# Mutating a minibinder against a DUF424 domain-containing protein

The binder in this study covers a surface built mainly from the β-strands of its target, a DUF424 domain-containing protein from Thermoprotei. Isoleucines make much of that surface hydrophobic, glutamines among them offer hydrogen bonds, and the adjoining loops supply aromatic rings. A glutamate and an aspartate form an acidic patch.

Target sequence: MAGLFRVKIMNMGEERIVSVCDEELLGKVLVDEKRKIKIRIDEPFYGGDLMELDEALEVISSSTQANLIGNRIVEAAIERGLVIREGVIEIAGVKHTQIILDKV

Starting binder, a helical protein of 78 residues: MKFLYNTFKKFKPSHPFVGYSLLARAIVKKYGPKNVEEVMEKVEEVLKEYGDELDPAYKEHLENFVKELLEKRKEQEQ

Computed backbone of the complex, before any changes:
């Protein structure tokens, strides 16, 4: 299932941090009272360029660490072998994960 | 570690897990700790040194992330 994604690249020293959200999530706030977690899907961190799936995954693969939020992007990353399902958490019904892409 | 703490502190207000994960990655790269417990102890030690603490809501998630980080490091040593 394709659709569009917001992809932002943040270079911080030697880190190339990529954040991706399903495009419809931008601007939303997720509150999960059971986990006691609140996540703002805000412009400074997730407000990147619109991209189709293949390009988004290519940018993710070029990062040192990627931060994904959204059921569409996370499931696509699992399907592409970039994410293990056990490494995914759900926050207010929305899948979220972090991927390490560089040598450690 | 002041430079690493200050760099990662930027994420604390709105995206604290990103900050924790970057600190943990820096610790693994610098010290080469053996296991999850050693990484977590060092993360907490660094946070305390600068007047901060690990938010309990993120502890289990960070432990799982560190576990994956160390497993990835072992694979890279092959």
């Amino acid at each position: 299932m394709a659709g569009l994604f917001r992809v932002k690249i943040m270079n911080m020293g030697e880190e190339r941090i990529v954040s991706v959200c399903d495009e419809e999530l931008l601007g939303k706030v997720l509150v999960d009272e059971k986990r006691k977690i609140k996540i703002r899907i805000d412009e400074p961190f997730y407000g990147g360029d619109l991209m189709e799936l293949d390009e988004a995954l290519e940018v993710i693969s070029s990062s040192t660490q990627a931060n994904l939020i959204g059921n569409r992007i996370v499931e696509a990353a699992i399907e592409r072998g970039l994410v293990i399902r056990e490494g995914v958490i759900e926050i207010a019904g929305v899948k979220h994960t972090q991927i390490i892409l560089d040598k450690v | 570690m002041k430079f690493l703490y200050n760099t990662f502190k930027k994420f604390k207000p709105s995206h604290p897990f990103v900050g924790y994960s970057l600190l943990a990655r820096a610790i693994v790269k610098k010290y080469g700790p053996k296991n999850v417990e050693e990484v977590m102890e060092k993360v907490e030690e660094v946070l305390k040194e600068y007047g901060d603490e690990l938010d309990p809501a993120y502890k289990e998630h960070l432990e799982n992330f560190v576990k994956e980080l160390l497993e990835k490091r072992k694979e890279q040593e092959q």

All structures and binding outcomes described here are computer predictions, not measurements.

At the start, binder F11 in helix 1 and H15 in the following loop lie against target F45. Helix 2 meets the strands and presents R25 and K29 to the acidic patch, target E15 and D102. Helix 4 runs from target I37 past I89 and I100 to the terminal V104. Each mutant is made from the best design so far, called the incumbent, and is compared with it. Mutations always refer to the binder.

## F17Y, R25D and K72L

This mutant is modeled with F17Y, R25D and K72L, which together appear to impair binding. In the incumbent, F17 rests on target Q98, R25 forms salt bridges with target E15 and D102, and K72 hydrogen-bonds to the backbone of target I100. The mutant cannot be placed reliably on the target. An aspartate facing the acidic patch is a plausible cause, although its effect cannot be separated from the others.

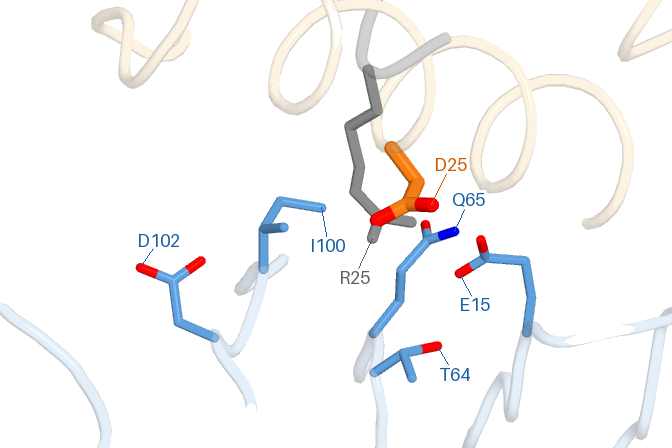
R25D beside target E15, Q65 and D102, with the old side chain gray, the new one orange and target residues blue. These views use one predicted model apiece and draw its polar contacts as dashes; only those that persist from model to model count as bonds in the text.

## K29L

Computationally, the binder carrying K29L binds comparably to the incumbent, which stays. Leucine gives up the salt bridges to target E15 and D102 and leans on target V104. Binder R25 also trades its contact with target Q65 for K103 and V104. Either the new contacts compensate, or the lysine's bridges contribute little.

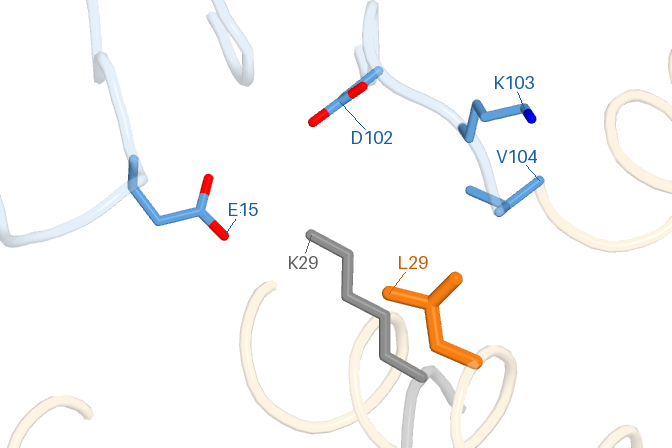
K29L with target E15, D102, K103 and V104.

## H15E, V18T and H61E

Predicted affinity after H15E, V18T and H61E is about unchanged. Binder H15 had engaged target D42, F45 and Y46, and H61 had touched target I89; neither glutamate finds a lasting partner. Position 18 exchanges packing against target F45 for a backbone hydrogen bond to target Q98. The whole binder sits differently, however, so this tie says little about the original contacts. The incumbent is retained.

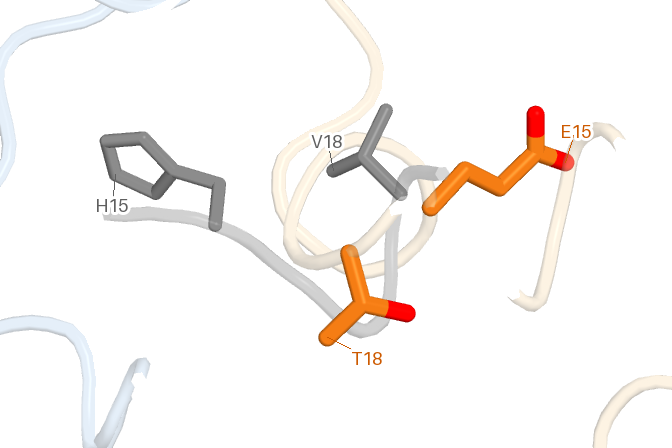
V18T and H15E, with the old binder laid onto the mutant's pose and no target residue near enough to draw.

## A57V, F65E and K72R

Modeled together, A57V, F65E and K72R appear to weaken binding. No dependable arrangement of the complex emerges. In the incumbent, A57 only grazes the target, K72 holds the backbone of target I100, and F65 covers target Q98 and I100. Putting a carboxylate against an isoleucine is generally costly, which makes F65E a suspect, though an unproven one.

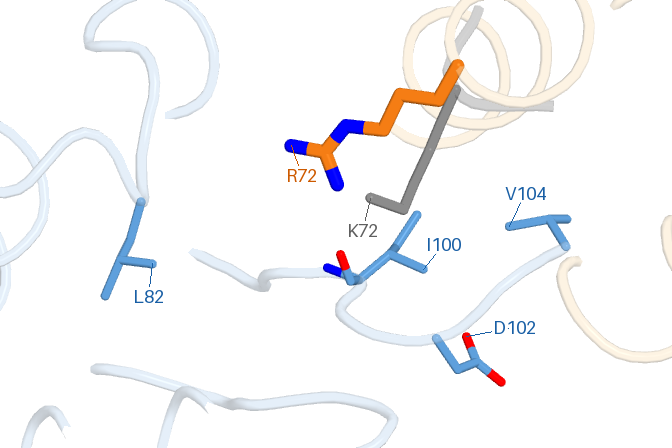
K72R laid onto the earlier design's pose, near target L82, I100, D102 and V104.

## H15F, A57L and Y58H

By computation, the binder carrying H15F, A57L and Y58H binds about as well as the incumbent and does not replace it. Phenylalanine leaves the histidine's partners for target I39, I91 and H96. Binder L57 reaches target K36, and H58 keeps the contact with target I37. Binder S14 gains hydrogen bonds to target R40 and D42, but F17 and S21 lose target Q98 and Q65, respectively. Gains and losses may cancel.

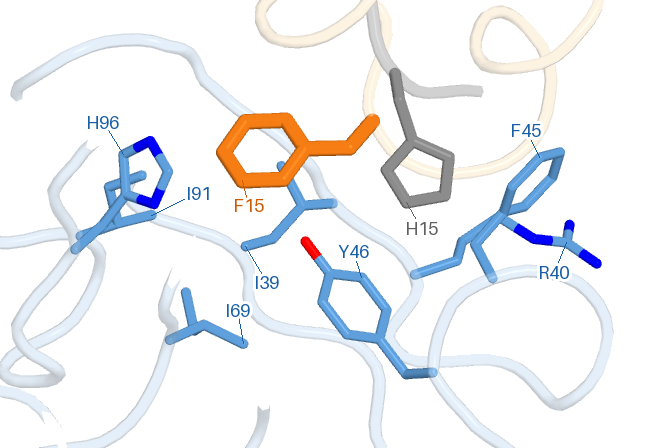
H15F among target I39, F45, Y46, I91 and H96.

## F17K, V18I and F65W

Expected affinity after F17K, V18I and F65W is reduced. The incumbent's F17 and F65 both lie against target Q98, while V18 meets target F45. The mutant's placement is too uncertain to reveal new contacts. A charge at position 17 or extra bulk at the other two could each disturb the fit.

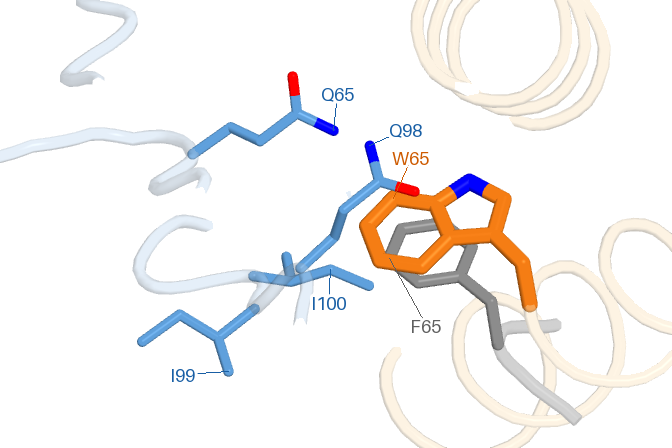
F65W with target Q65, Q98, I99 and I100.

## F11I, V28P and R73F

Here F11I, V28P and R73F are modeled, and they appear to impair binding severely. Binder F11 had rested on target M12 and F45, and R73 had hydrogen-bonded to the backbone of target V104. No trustworthy complex is obtained. V28 scarcely reaches the target, but proline lacks the amide hydrogen that a helix needs, so it may distort helix 2.

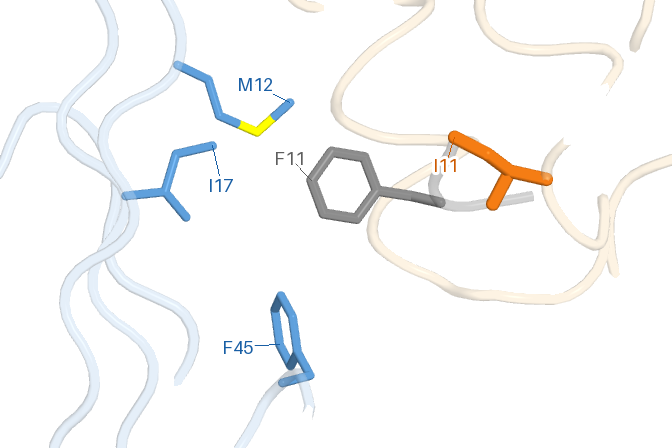
F11I laid onto the earlier design's pose, beside target M12, I17 and F45.

## K29S

Computationally, the K29S mutant binds on a par with the incumbent, which is kept. Serine loses the salt bridges to target E15 and D102 and makes no steady contact of its own. Taken with K29L, this suggests that the charge at position 29 is dispensable in this background.

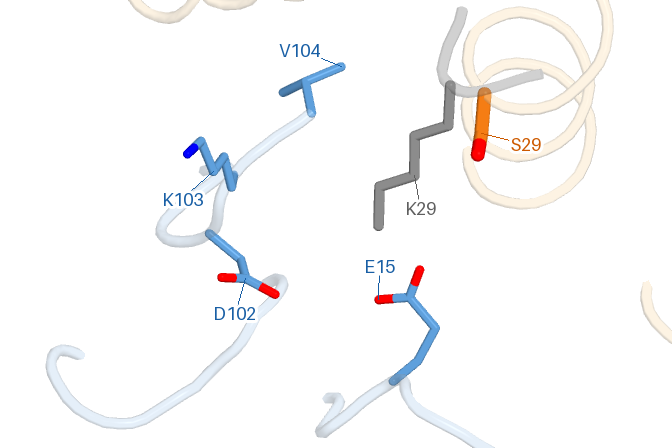
K29S with target E15, D102, K103 and V104.

## R73N

Predicted affinity after R73N is essentially unchanged, and the starting design remains the incumbent. Like arginine, asparagine touches target V104 and hydrogen-bonds to its backbone. Binder Q76 loses its own bond to that backbone without evident cost. A shorter, neutral donor seems sufficient at position 73.

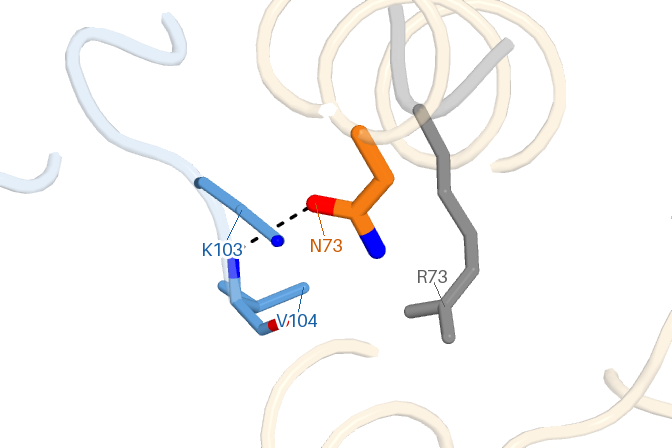
R73N beside target K103 and V104.

## S14L, H15N and E68Q

The modeled combination of S14L, H15N and E68Q appears to enhance binding. Where serine only brushed target D42, L14 lies against target R40, D42 and F45 and makes a backbone-to-backbone hydrogen bond with R40. Binder N15 gives up the histidine's bond to target D42, bonding instead to target Y46 and H96 and touching I39. Position 68 stays peripheral.

A closer fit around the target's aromatic loop is a reasonable explanation, but no mutation can be credited alone. All three are carried forward in the new incumbent.

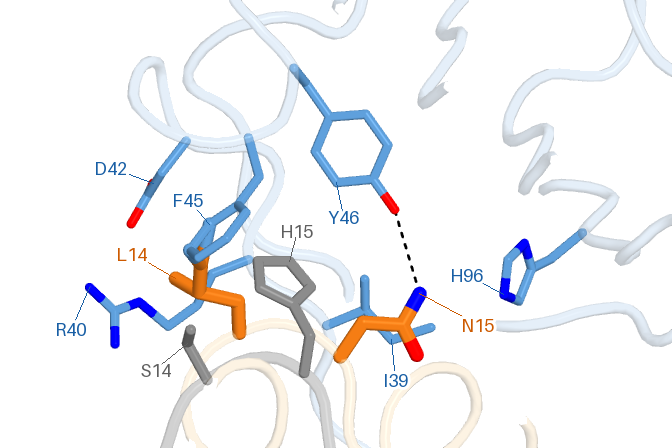
H15N and S14L with target I39, R40, D42, F45, Y46 and H96.

## F17M

In the calculation, the binder carrying F17M binds less favorably than the incumbent. The ring's packing against target Q98 gives way to a backbone hydrogen bond, while binder N15 and R25 lose their bonds to target H96 and Q65, respectively. A flexible methionine probably cannot reproduce the broad, flat face of phenylalanine.

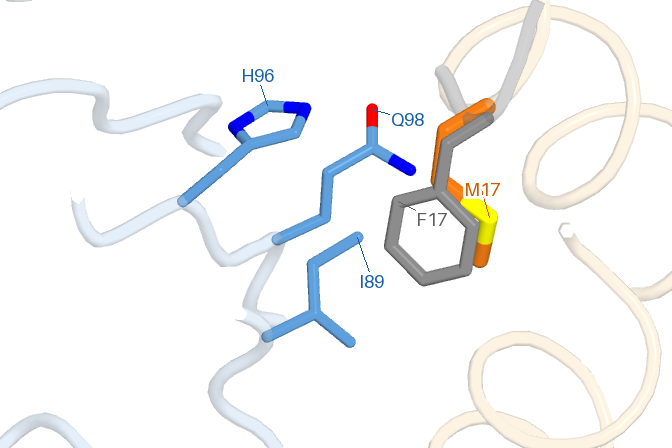
F17M with target I89, H96 and Q98.

## F17N, F65G and Q68R

Computed affinity after F17N, F65G and Q68R is greatly reduced. The rings that met target Q98 and I100 are both gone, and the binder has no well-defined position. Lost hydrophobic surface is a likely cause, and glycine may also loosen helix 4.

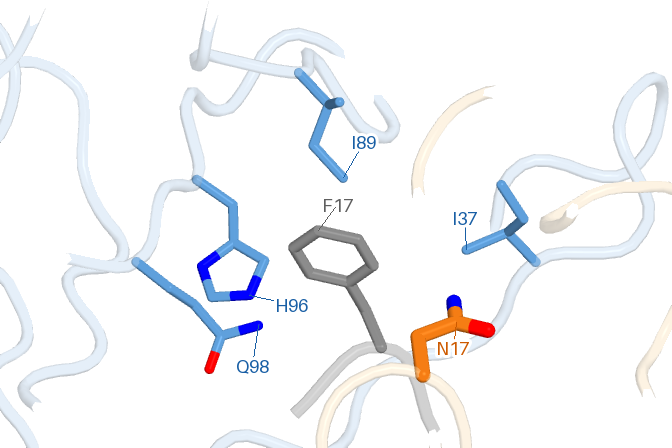
F17N laid onto the earlier design's pose, near target I37, I89, H96 and Q98.

## R25K

The mutation modeled here is R25K, and it appears to enhance binding greatly. Lysine preserves the salt bridges to target E15 and D102. It leaves target Q65 and I100, hydrogen-bonds to the backbone of target T64, and lies along target E15 and V104. Farther away, binder F11 gains target I17, N15 gains target F45 while losing H96, and F17 shifts its packing from target Q98 to I37.

Since the charge is conserved, the gain probably comes from shape: a compact ammonium group may suit this site better than a broad guanidinium. This mutant becomes the incumbent.

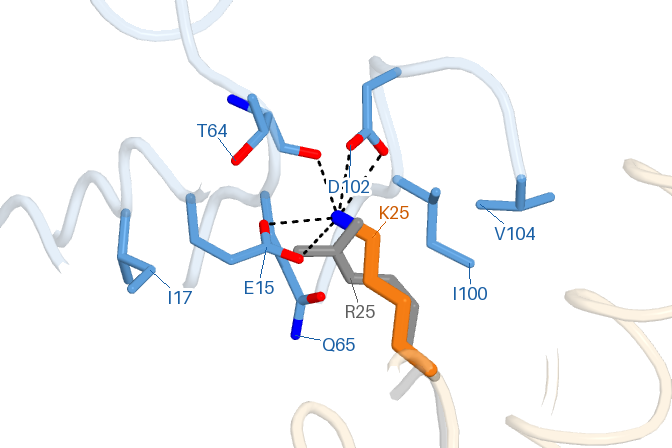
R25K among target E15, T64, Q65, I100, D102 and V104.

## L22V

Computationally, the L22V mutant binds less well than the incumbent. Leucine reaches target E15, I17 and Q65, whereas the shorter valine only skims I17 and Q65. Binder F17 also slips off target I37 and I39. The extra reach of leucine seems necessary to fill this space.

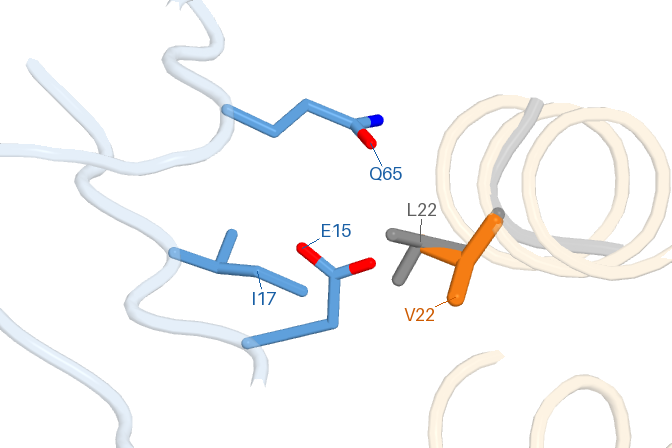
L22V with target E15, I17 and Q65.

## L14W, K25Q and Q68R

Predicted affinity after L14W, K25Q and Q68R is reduced. Tryptophan keeps the leucine's current partners, target P44 and F45, and adds R40, D42 and E43, while binder R68 remains marginal. Q25 hydrogen-bonds to target Q65 but cannot form salt bridges with the acidic patch. The lost charge may outweigh the tryptophan's broader contact, although neither is tested alone.

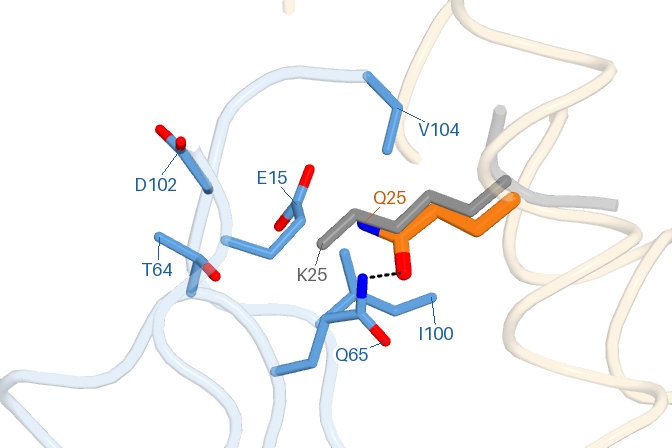
K25Q with target E15, T64, Q65, D102 and V104.

## H61Q

When H61Q is modeled, it appears to impair binding. Glutamine touches target I89 just as histidine does, so the local contact does not explain the result. The cost may be indirect, since binder N15 loses its bond to target Y46 and F17 moves from target I37 and I39 toward Q98.

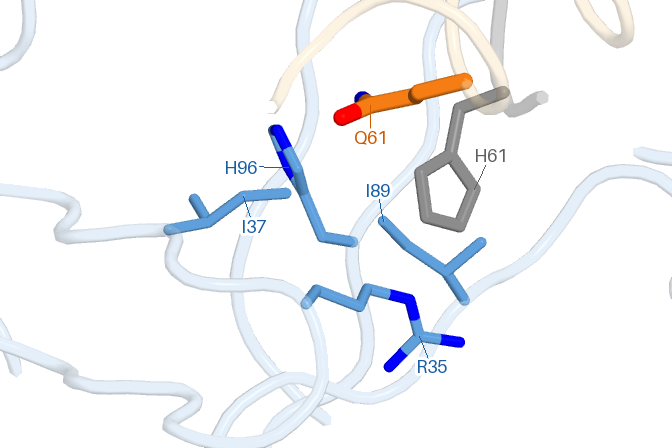
H61Q near target R35, I37, I89 and H96.

## L22V, Y31L and H61Q

The binder carrying L22V, Y31L and H61Q is computed to bind less favorably than the incumbent. V22 retains target E15 but loses I17 and Q65, Q61 still meets target I89, and neither residue at position 31 holds a contact. Binder F11 and L14 both leave target F45. The result agrees with the separate effects of L22V and H61Q.

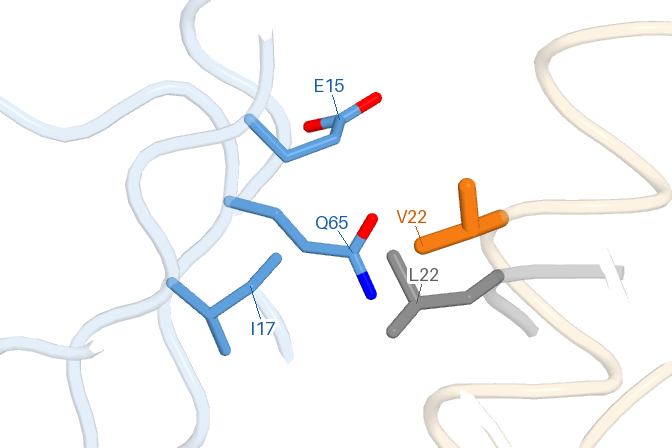
L22V in this combination, beside target E15, I17 and Q65.

## F11V, N15Y and L69W

Expected affinity after F11V, N15Y and L69W is sharply reduced. Valine keeps target M12 but falls short of I17 and F45. Tyrosine turns from target F45 and Y46 to I39 and H96, while W69 retains the leucine's partners, target I100 and V104. A looser hold on the aromatic loop may be responsible, but the individual effects are unresolved.

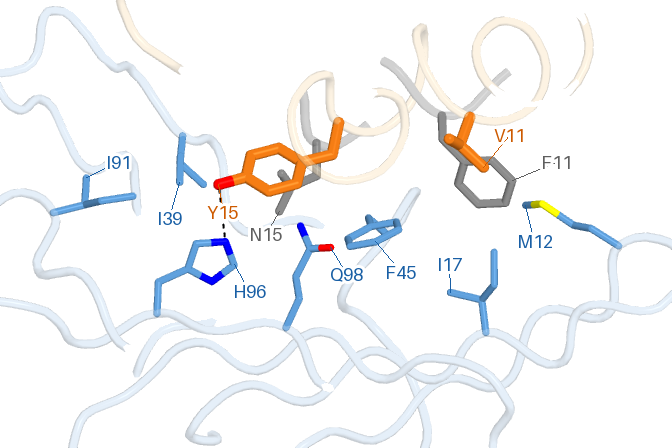
N15Y and F11V with target M12, I17, I39, F45 and H96.

## The design carrying S14L, H15N, R25K and E68Q

The best design overall carries S14L, H15N, R25K and E68Q. It is predicted to bind far better than the starting binder, and its interface is modeled with confidence.

Final sequence: MKFLYNTFKKFKPLNPFVGYSLLAKAIVKKYGPKNVEEVMEKVEEVLKEYGDELDPAYKEHLENFVKQLLEKRKEQEQ

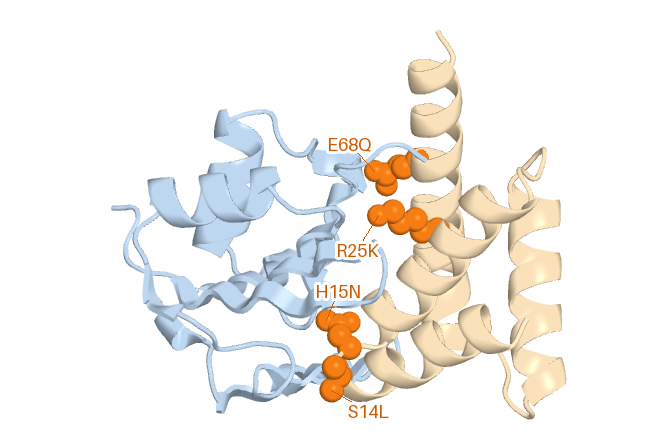
The final complex, with the target pale blue, the binder pale orange and the side chains that differ from the start as orange spheres.

The predictions favor, most clearly, lysine at binder position 25, paired with target E15 and D102. Arginine is much less effective there, and mutants containing aspartate or glutamine fare worse than their incumbents. Positions 29 and 73 are more forgiving, at least in the starting background.

Over the strands, the predictions favor substantial hydrophobic side chains: phenylalanine at 17, amid target I37, I39, I89, I91 and H96, and leucine at 22, against target I17. Histidine is preferred to glutamine at 61. Single mutations support these choices. Evidence from combinations alone supports phenylalanine at 11, against target M12, I17 and F45, phenylalanine at 65, over target Q98 and I100, and leucine at 14 with asparagine at 15 along the aromatic loop.

By the same predictions, a binder should avoid shortening its hydrophobic anchors, replacing them with charged residues, removing the positive charge at position 25 or placing proline within helix 2.